Substitutions in a nanobody against an Acidobacteriota copper-binding protein

The target is a copper-binding protein from an Acidobacteriota bacterium: MGPPGYPPPVMNQPYPATGIVVLINRQEGWIEINHDEIKGLMPAMQMEFWVKDKALLDNAKAGDRVDFTIIETPKGEYLTELRRATSNSPSP

The starting binder is a nanobody, numbered sequentially along its chain: DVQLQASGGGSVQAGGSLRLSCVASQNISGFKQFGWYRQVPGSQRERVALIYNGYTRYAGSVEGRFTISRDNAKNSIYLQMNNLKPEDSAVYYCRALGSGDYWGQGTQVTVSS

The two are predicted to dock like this:
Amino acid sequence: MGPPGYPPPVMNQPYPATGIVVLINRQEGWIEINHDEIKGLMPAMQMEFWVKDKALLDNAKAGDRVDFTIIETPKGEYLTELRRATSNSPSP
Amino acid sequence: DVQLQASGGGSVQAGGSLRLSCVASQNISGFKQFGWYRQVPGSQRERVALIYNGYTRYAGSVEGRFTISRDNAKNSIYLQMNNLKPEDSAVYYCRALGSGDYWGQGTQVTVSS
Repeated sequence: MGPPGYPPPVMNQPYPATGIVVLINRQEGWIEINHDEIKGLMPAMQMEFWVKDKALLDNAKAGDRVDFTIIETPKGEYLTELRRATSNSPSP
Repeated sequence: DVQLQASGGGSVQAGGSLRLSCVASQNISGFKQFGWYRQVPGSQRERVALIYNGYTRYAGSVEGRFTISRDNAKNSIYLQMNNLKPEDSAVYYCRALGSGDYWGQGTQVTVSS
């Protein structure tokens, strides 16, 4: 049974997303984000996302609020764009 | 400090079933998110299933065949695997995410054709 209120994912379609970075592992090429609801895909939760270009991980650090884009694949969710939210956000 | 012990792996013919168990050494009722991952040597680790506050999500390759569940009274997380295929062969790891990020040592699943 699929998740309530969410259709099956559309493969290779970009999904825009937002959230707060929890952890970055540049060596292995993934980022874990406590993300807000991703419309049409999944509720707010915490997930890791792989990147094909590790340089994307240099755009953020743990604790940052980010805007990002993911694609769904049979092997998992890949992050294709990553940007820090506005520069005037308070940082601890 | 939280230890997760995964078990239930083994060898099975294609089409068969296995149930993996993951028992935590401490109370996990306050943890909100659990998962099962698998890894074949030489490949990236793959998220197979996760459960977050009742919401479940599965890798597309296992959708309809695998079911993750949790039993807070037994401090356990389960993965029911049905209609197993040779490509499901891997070491399976459980994960608990809450006040910390904890991983089990893994249990081997081998599916022969």

All structures and binding effects described here are computed predictions, not laboratory measurements.

From what the model says, Leu97His likely diminishes binding. Leu97, in the binder's CDR3, rests against target Gln46, and the more polar histidine may be a poor replacement for that packing. The variant has no reliably predicted position on the target, so the starting design remains the incumbent, the best design so far.

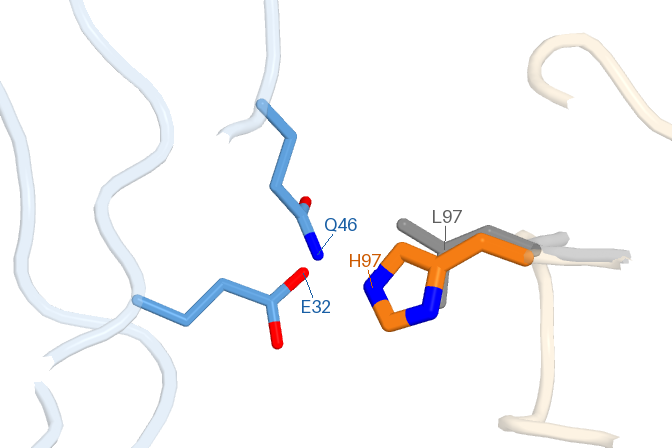
Leu97His is overlaid on the incumbent's pose near target Glu32 and Gln46, with the old side chain gray, the new one orange and target residues blue. The close-ups each come from a single predicted structure, whose polar contacts are dashed; some don't hold up in repeat predictions, and the text doesn't count them.

Let's talk about Leu50Val/Tyr55Ala/Thr56Asp, in CDR2. It is predicted to hurt binding badly and yields no dependable complex. Binder Leu50 lies against target Met45 and Met47, while binder Tyr55 covers target Pro3, Met42, Pro43 and Met45. Shortening both side chains plausibly uncovers this hydrophobic patch, although the new charge at 56 may also contribute.

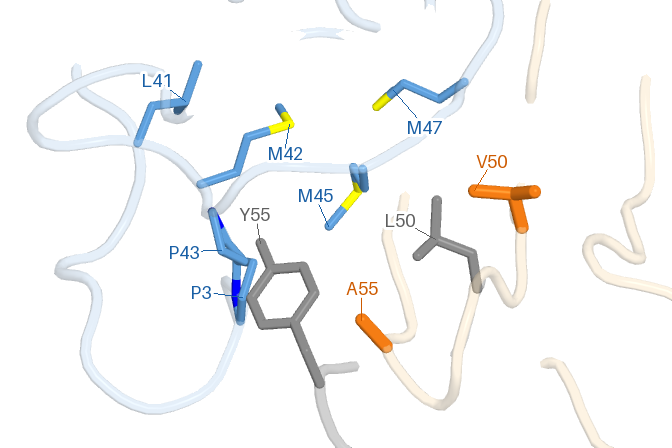
Tyr55Ala and Leu50Val are shown with target Pro3, Met42, Pro43, Met45 and Met47.

With Tyr55Phe/Thr56Trp/Ala59Val, the binder's predicted hold on the target tightens. Phe55 keeps the tyrosine's partners and adds target Tyr6. Where Thr56 only grazes target Pro3, Trp56 lies against both Gly2 and Pro3. Position 59 trades a glancing contact with target Pro74 for packing against Lys75. Nearby, binder Arg57 leaves target Met42 for Pro9 and a hydrogen bond to the Leu41 backbone. Broader nonpolar coverage is a reasonable explanation, though no single substitution can take the credit. All three are carried forward.

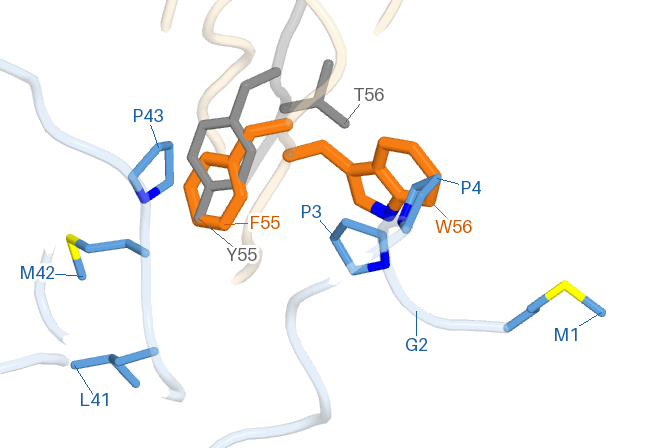
Tyr55Phe and Thr56Trp are shown with target Gly2, Pro3, Met42 and Pro43.

After Leu50Tyr/Tyr52Glu/Phe55Tyr/Leu97Ile, the binder is expected to show a large loss in affinity relative to the incumbent. Binder Tyr52 sits against target Pro43 and Met45 and hydrogen-bonds to the Ala44 backbone. Glutamate would bring charge to that nonpolar surface, and tyrosine at 50 could crowd the target's methionines. The variant's placement is too uncertain to check either idea.

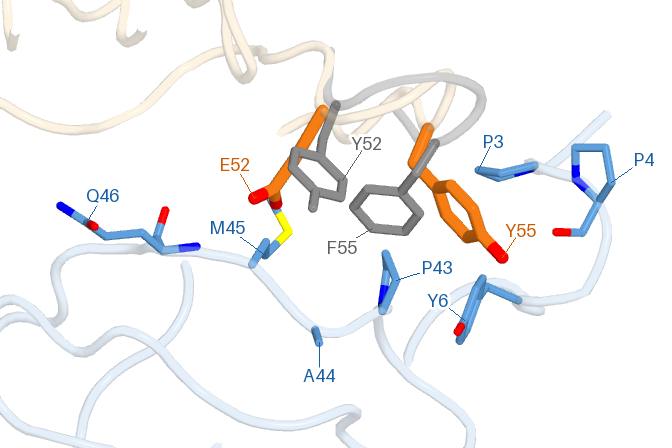
Phe55Tyr and Tyr52Glu are overlaid near target Pro3, Tyr6, Pro43, Ala44 and Met45.

The computed effect of Arg95Asn/Leu97Tyr on affinity is strongly detrimental, and no clear binding mode emerges. In CDR3, Arg95 forms salt bridges with target Glu32 and Glu48, which neutral asparagine cannot make. Tyrosine may also be too bulky beside target Gln46, and the two effects cannot be separated.

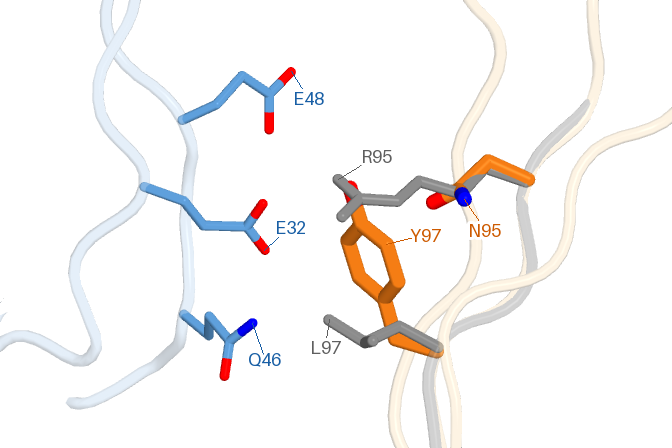
Leu97Tyr and Arg95Asn are overlaid near target Glu32, Gln46 and Glu48.

According to the model, Gly54Asn/Arg95Gln/Leu97Ala likely diminishes binding greatly. Binder Gly54 only brushes target Pro3 and Pro4, so the more obvious changes are in CDR3, which gives up a positive charge and most of the side chain that meets target Gln46. Without a trustworthy complex, the cause stays open.

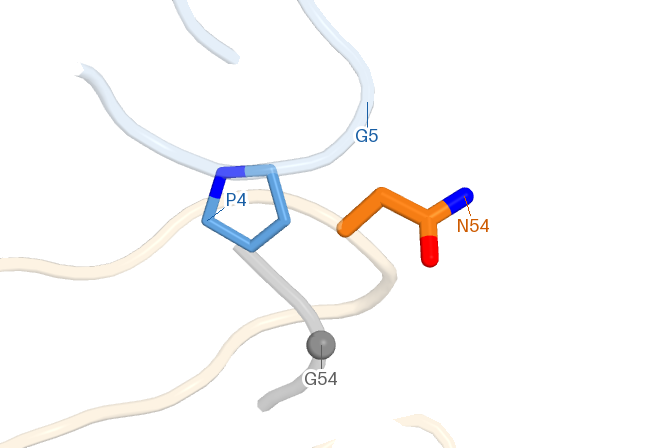
Gly54Asn is shown with target Pro4 and Gly5.

Consider Gly54Asp, in CDR2. It is predicted to help binding, and it joins the incumbent. The glycine skims target Pro3 and Pro4 and the aspartate skims only Pro3, so the contacts do not explain the gain.

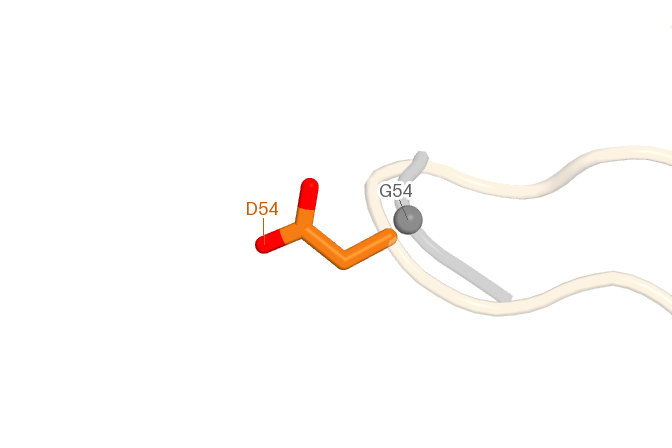
Gly54Asp is shown with no target residue close enough to draw.

With Arg57Leu/Arg95Asn, the modelled hold on the target loosens. Leucine cannot make binder Arg57's hydrogen bond to the target Leu41 backbone, and it only grazes target Pro9, Met42 and Glu77. Asn95 has no stable contact in place of the arginine's salt bridges. New packing between binder Arg45 and target Trp50 apparently does not compensate.

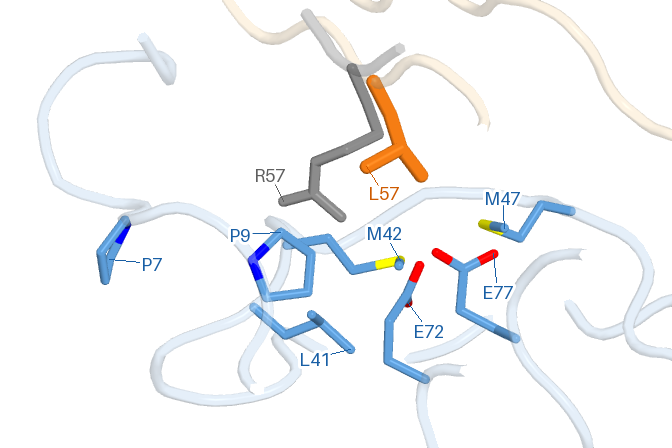
Arg57Leu is shown with target Pro9, Leu41, Met42 and Glu77.

After Leu50Asp/Phe55Trp/Leu97Arg, predicted affinity falls far below the incumbent's, and the binder cannot be placed reliably. Aspartate at 50 would press a charge against target Met45 and Met47, which offer little in return for the water it must shed. The larger side chains at 55 and 97 may also fit poorly.

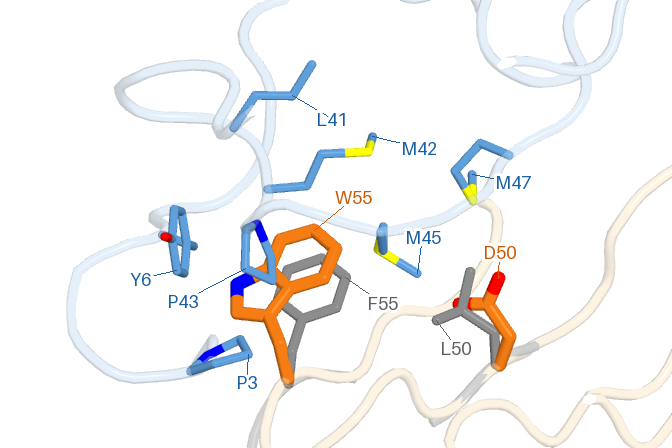
Phe55Trp and Leu50Asp are overlaid near target Pro3, Met42, Met45 and Met47.

The expected effect of Gln33His/Tyr52Arg/Phe55Leu/Asp101Ser on affinity is highly detrimental, with no settled binding geometry. Binder Gln33, in CDR1, hydrogen-bonds to the target Gln46 backbone and, like binder Tyr52 and Phe55, touches target Met45. Disturbing all three may outweigh any relief from removing binder Asp101's negative charge near target Glu32.

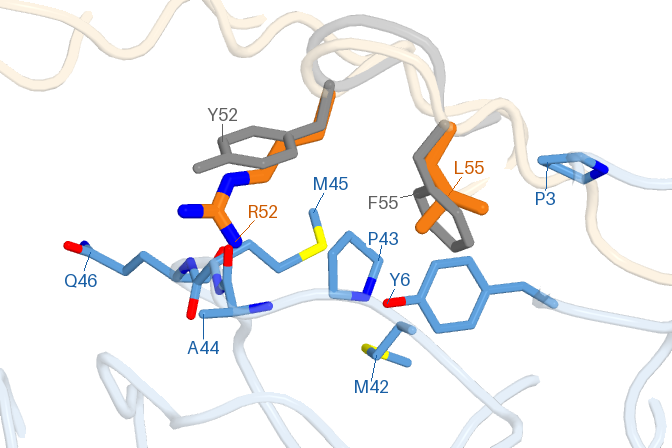
Phe55Leu and Tyr52Arg are overlaid near target Tyr6, Pro43, Ala44 and Met45.

The model suggests that Val59Thr/Arg95Asn/Asp101Pro likely diminishes binding. Thr59 gives up the valine's packing against target Lys75 and merely brushes Pro74, while neither Asn95 nor Pro101 engages the target steadily. Binder Gln44 also loses a hydrogen bond to target Tyr78, and binder Leu50 leaves target Met47. The cost may be spread over several of these losses.

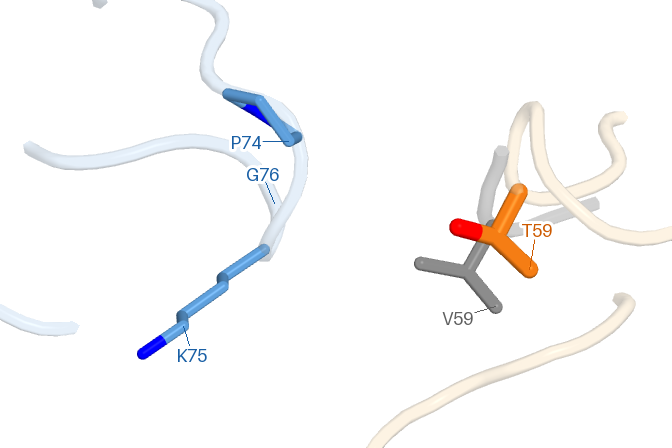
Val59Thr is shown with target Pro74, Lys75 and Gly76.

Let's turn to Arg57Val/Leu97Tyr/Asp101Tyr. It is predicted to hurt binding severely. The short Val57 loses hold of target Pro9 and Leu41, and Tyr97 only skims target Glu32, Gln46 and Glu48. The binder's Gln44, Arg47 and Tyr52 lose polar links to target Tyr78, Glu48 and Ala44, respectively. Binder Tyr101 reaches target Leu23 and binder Glu63 reaches target Met1, but this appears to be a poor exchange.

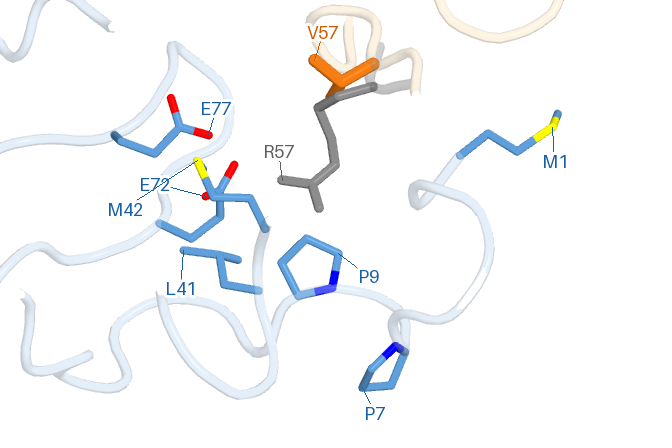
Arg57Val is shown with target Pro9, Leu41, Glu72 and Glu77.

With Phe55Tyr/Arg57Lys, the binder's computed grip loosens. Tyr55 touches the same residues as phenylalanine, while Lys57 exchanges target Pro9 and Leu41 for salt bridges with Glu72 and Glu77. Binder Trp56 gains target Pro4, but framework Gln44 and Arg45 lose hydrogen bonds to target Tyr78 and Trp50. Those losses, or a hydroxyl on the nonpolar patch, could be responsible.

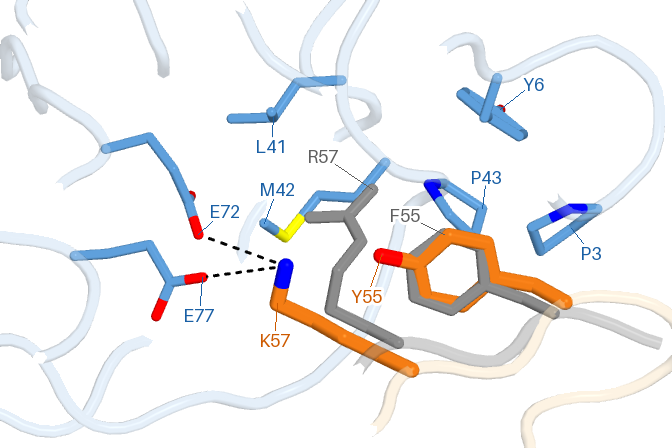
Phe55Tyr and Arg57Lys are shown with target Pro3, Tyr6, Met42, Glu72 and Glu77.

After Phe55Val/Arg95Ser, the binder is expected to show a steep loss in affinity, and its bound position is unresolved. Valine is probably too small to span the target surface from Pro3 and Tyr6 to Met45 as the ring does. Serine also removes the charge at 95, so the loss cannot be assigned to position 55 alone.

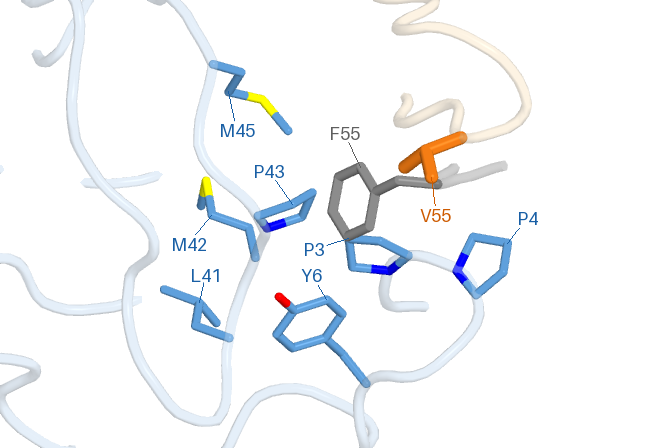
Phe55Val is shown with target Pro3, Tyr6, Met42, Pro43 and Met45.

From what the model says, Phe55Leu/Trp56Glu/Arg57Met likely diminishes binding sharply. The design removes two rings that cover the target's N-terminal residues, along with the hydrogen bond to target Leu41. No credible complex results, plausibly because three neighbouring CDR2 contacts change at once.

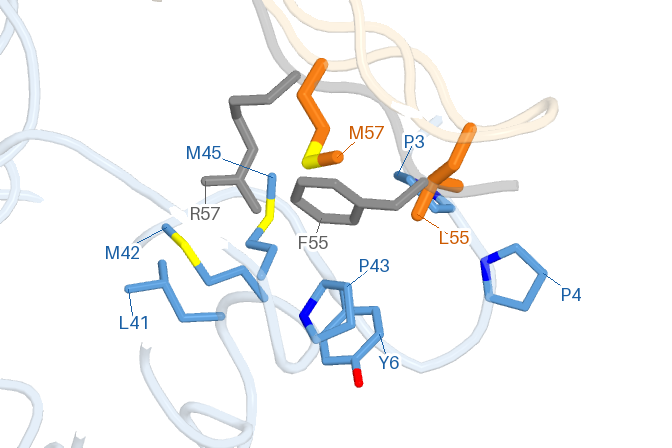
Phe55Leu and Arg57Met are overlaid near target Pro3, Tyr6, Leu41 and Met42.

Now take Ile28Leu/Gln33Ser/Asn53Glu/Arg57Lys. It is predicted to help binding, and all four substitutions enter the incumbent. Lys57 replaces the arginine's contacts with salt bridges to target Glu72 and Glu77 and packing against Met42 and Glu77. Binder positions 28 and 53 make no lasting contact before or after, and Ser33 loses the hydrogen bond to target Gln46 and barely reaches Met45. Binder Trp56 gains target Pro4, while binder Gln44 and Leu50 lose target Tyr78 and Met47. Lysine is a tempting explanation, but it formed the same salt bridges in the weaker Phe55Tyr/Arg57Lys design, so the accompanying substitutions seem to matter.

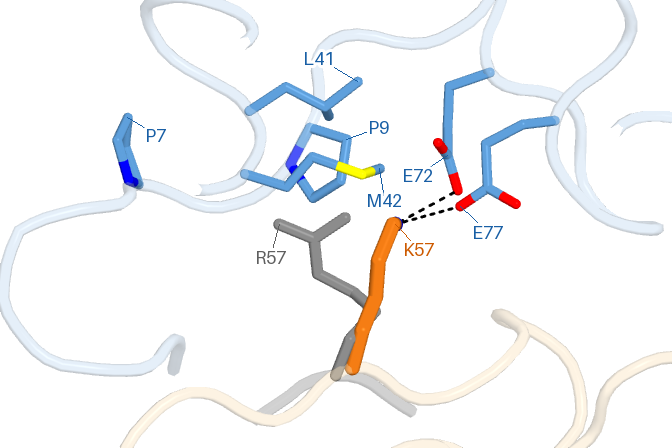
Arg57Lys is shown with target Pro9, Leu41, Met42, Glu72 and Glu77.

With Leu50Phe/Tyr52Leu, the predicted hold loosens greatly. Phe50 still meets target Met45 but gains no partner for its extra bulk. Leu52 keeps target Pro43 while losing Met45 and the hydrogen bond to Ala44. Hydrophobicity alone seems insufficient here, and the location of the ring may matter.

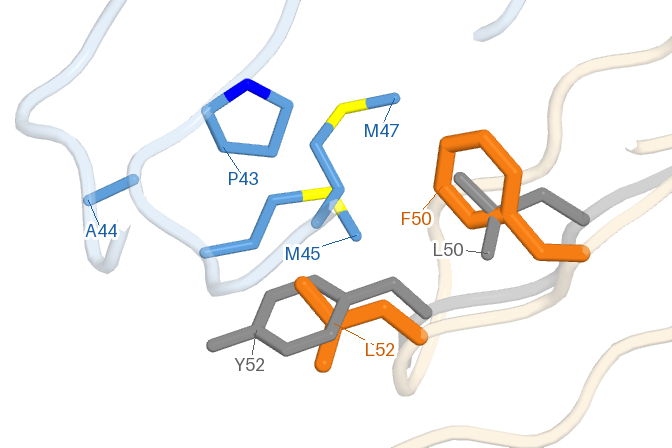
Tyr52Leu and Leu50Phe are shown with target Pro43, Ala44, Met45 and Met47.

After Lys57Ser, the binder is expected to lose affinity relative to the incumbent. Serine makes no stable contact, so the salt bridges to target Glu72 and Glu77 and the packing against Met42 disappear. This lone substitution suggests that a long, positively charged side chain is valuable at 57.

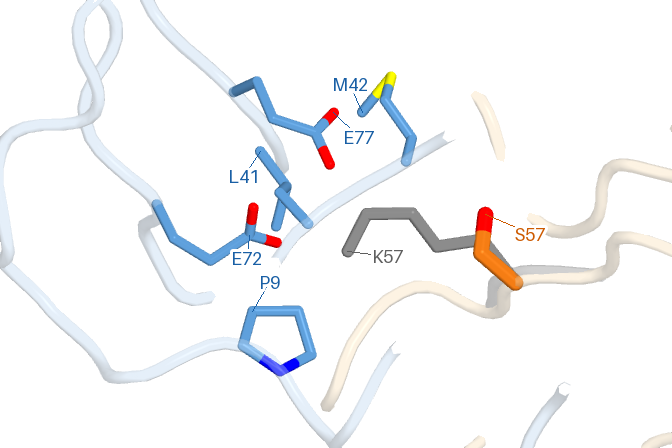
Lys57Ser is shown with target Met42, Glu72 and Glu77.

The computed effect of Tyr52His/Arg95His on affinity is beneficial, and both substitutions are kept. His52 holds a ring against target Met45 but gives up Pro43 and Ala44. His95 has no steady contact, so the salt bridges from this position to target Glu32 and Glu48 are gone. Binder Gln44 regains its hydrogen bond to target Tyr78, but the contacts otherwise do not explain the gain. Arg95 is evidently replaceable in this setting, which cautions against blaming its loss alone for the earlier setbacks.

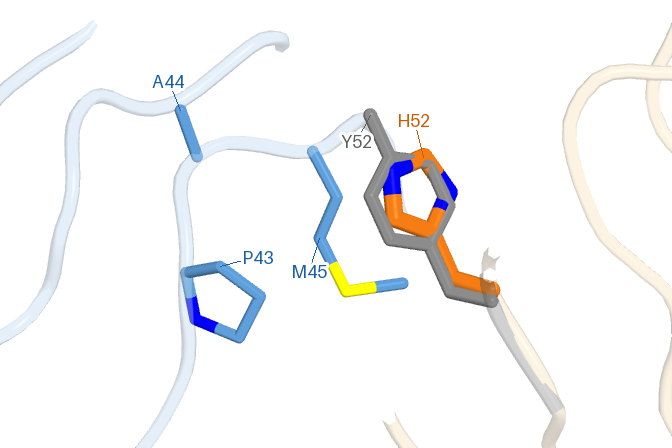
Tyr52His is shown with target Pro43, Ala44 and Met45.

This last incumbent is the best design overall and is predicted to bind far better than the start. It carries Ile28Leu/Gln33Ser/Tyr52His/Asn53Glu/Gly54Asp/Tyr55Phe/Thr56Trp/Arg57Lys/Ala59Val/Arg95His, and its interface is modelled with confidence.

Its sequence is: DVQLQASGGGSVQAGGSLRLSCVASQNLSGFKSFGWYRQVPGSQRERVALIHEDFWKYVGSVEGRFTISRDNAKNSIYLQMNNLKPEDSAVYYCHALGSGDYWGQGTQVTVSS

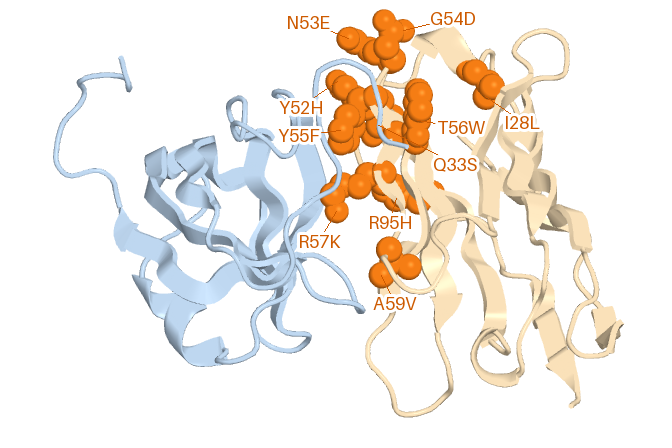
The final complex is shown with the target pale blue, the binder pale orange and side chains that differ from the start as orange spheres.

Against this target, the predictions favor a CDR2 that covers the methionine- and proline-rich surface with well-fitted side chains. That means leucine at 50 against target Met45 and Met47, a ring such as histidine at 52 against Met45, phenylalanine at 55 across the patch, and tryptophan at 56 over target Gly2, Pro3 and Pro4. They also favor a long cation at 57, lysine in the best design, for target Glu72 and Glu77, valine at 59 against target Lys75, and leucine at 97 against target Gln46. Aspartate is preferred to glycine at 54 for reasons the contacts do not reveal.

The binder's framework also carries the interface, though no substitution tests it. Its Tyr37 and Arg47 engage target Glu48, and its Gln44 and Arg45 lie against target Trp50 while making polar links to target Tyr78 and Glu28.

The predictions disfavor designs that shrink the ring at 55, put a full charge at 50, 52 or 56, remove the positive charge at 57, or replace the leucine at 50 or 97. Most of these warnings rest on combined substitutions, and only Lys57Ser and Leu97His show their predicted cost in isolation.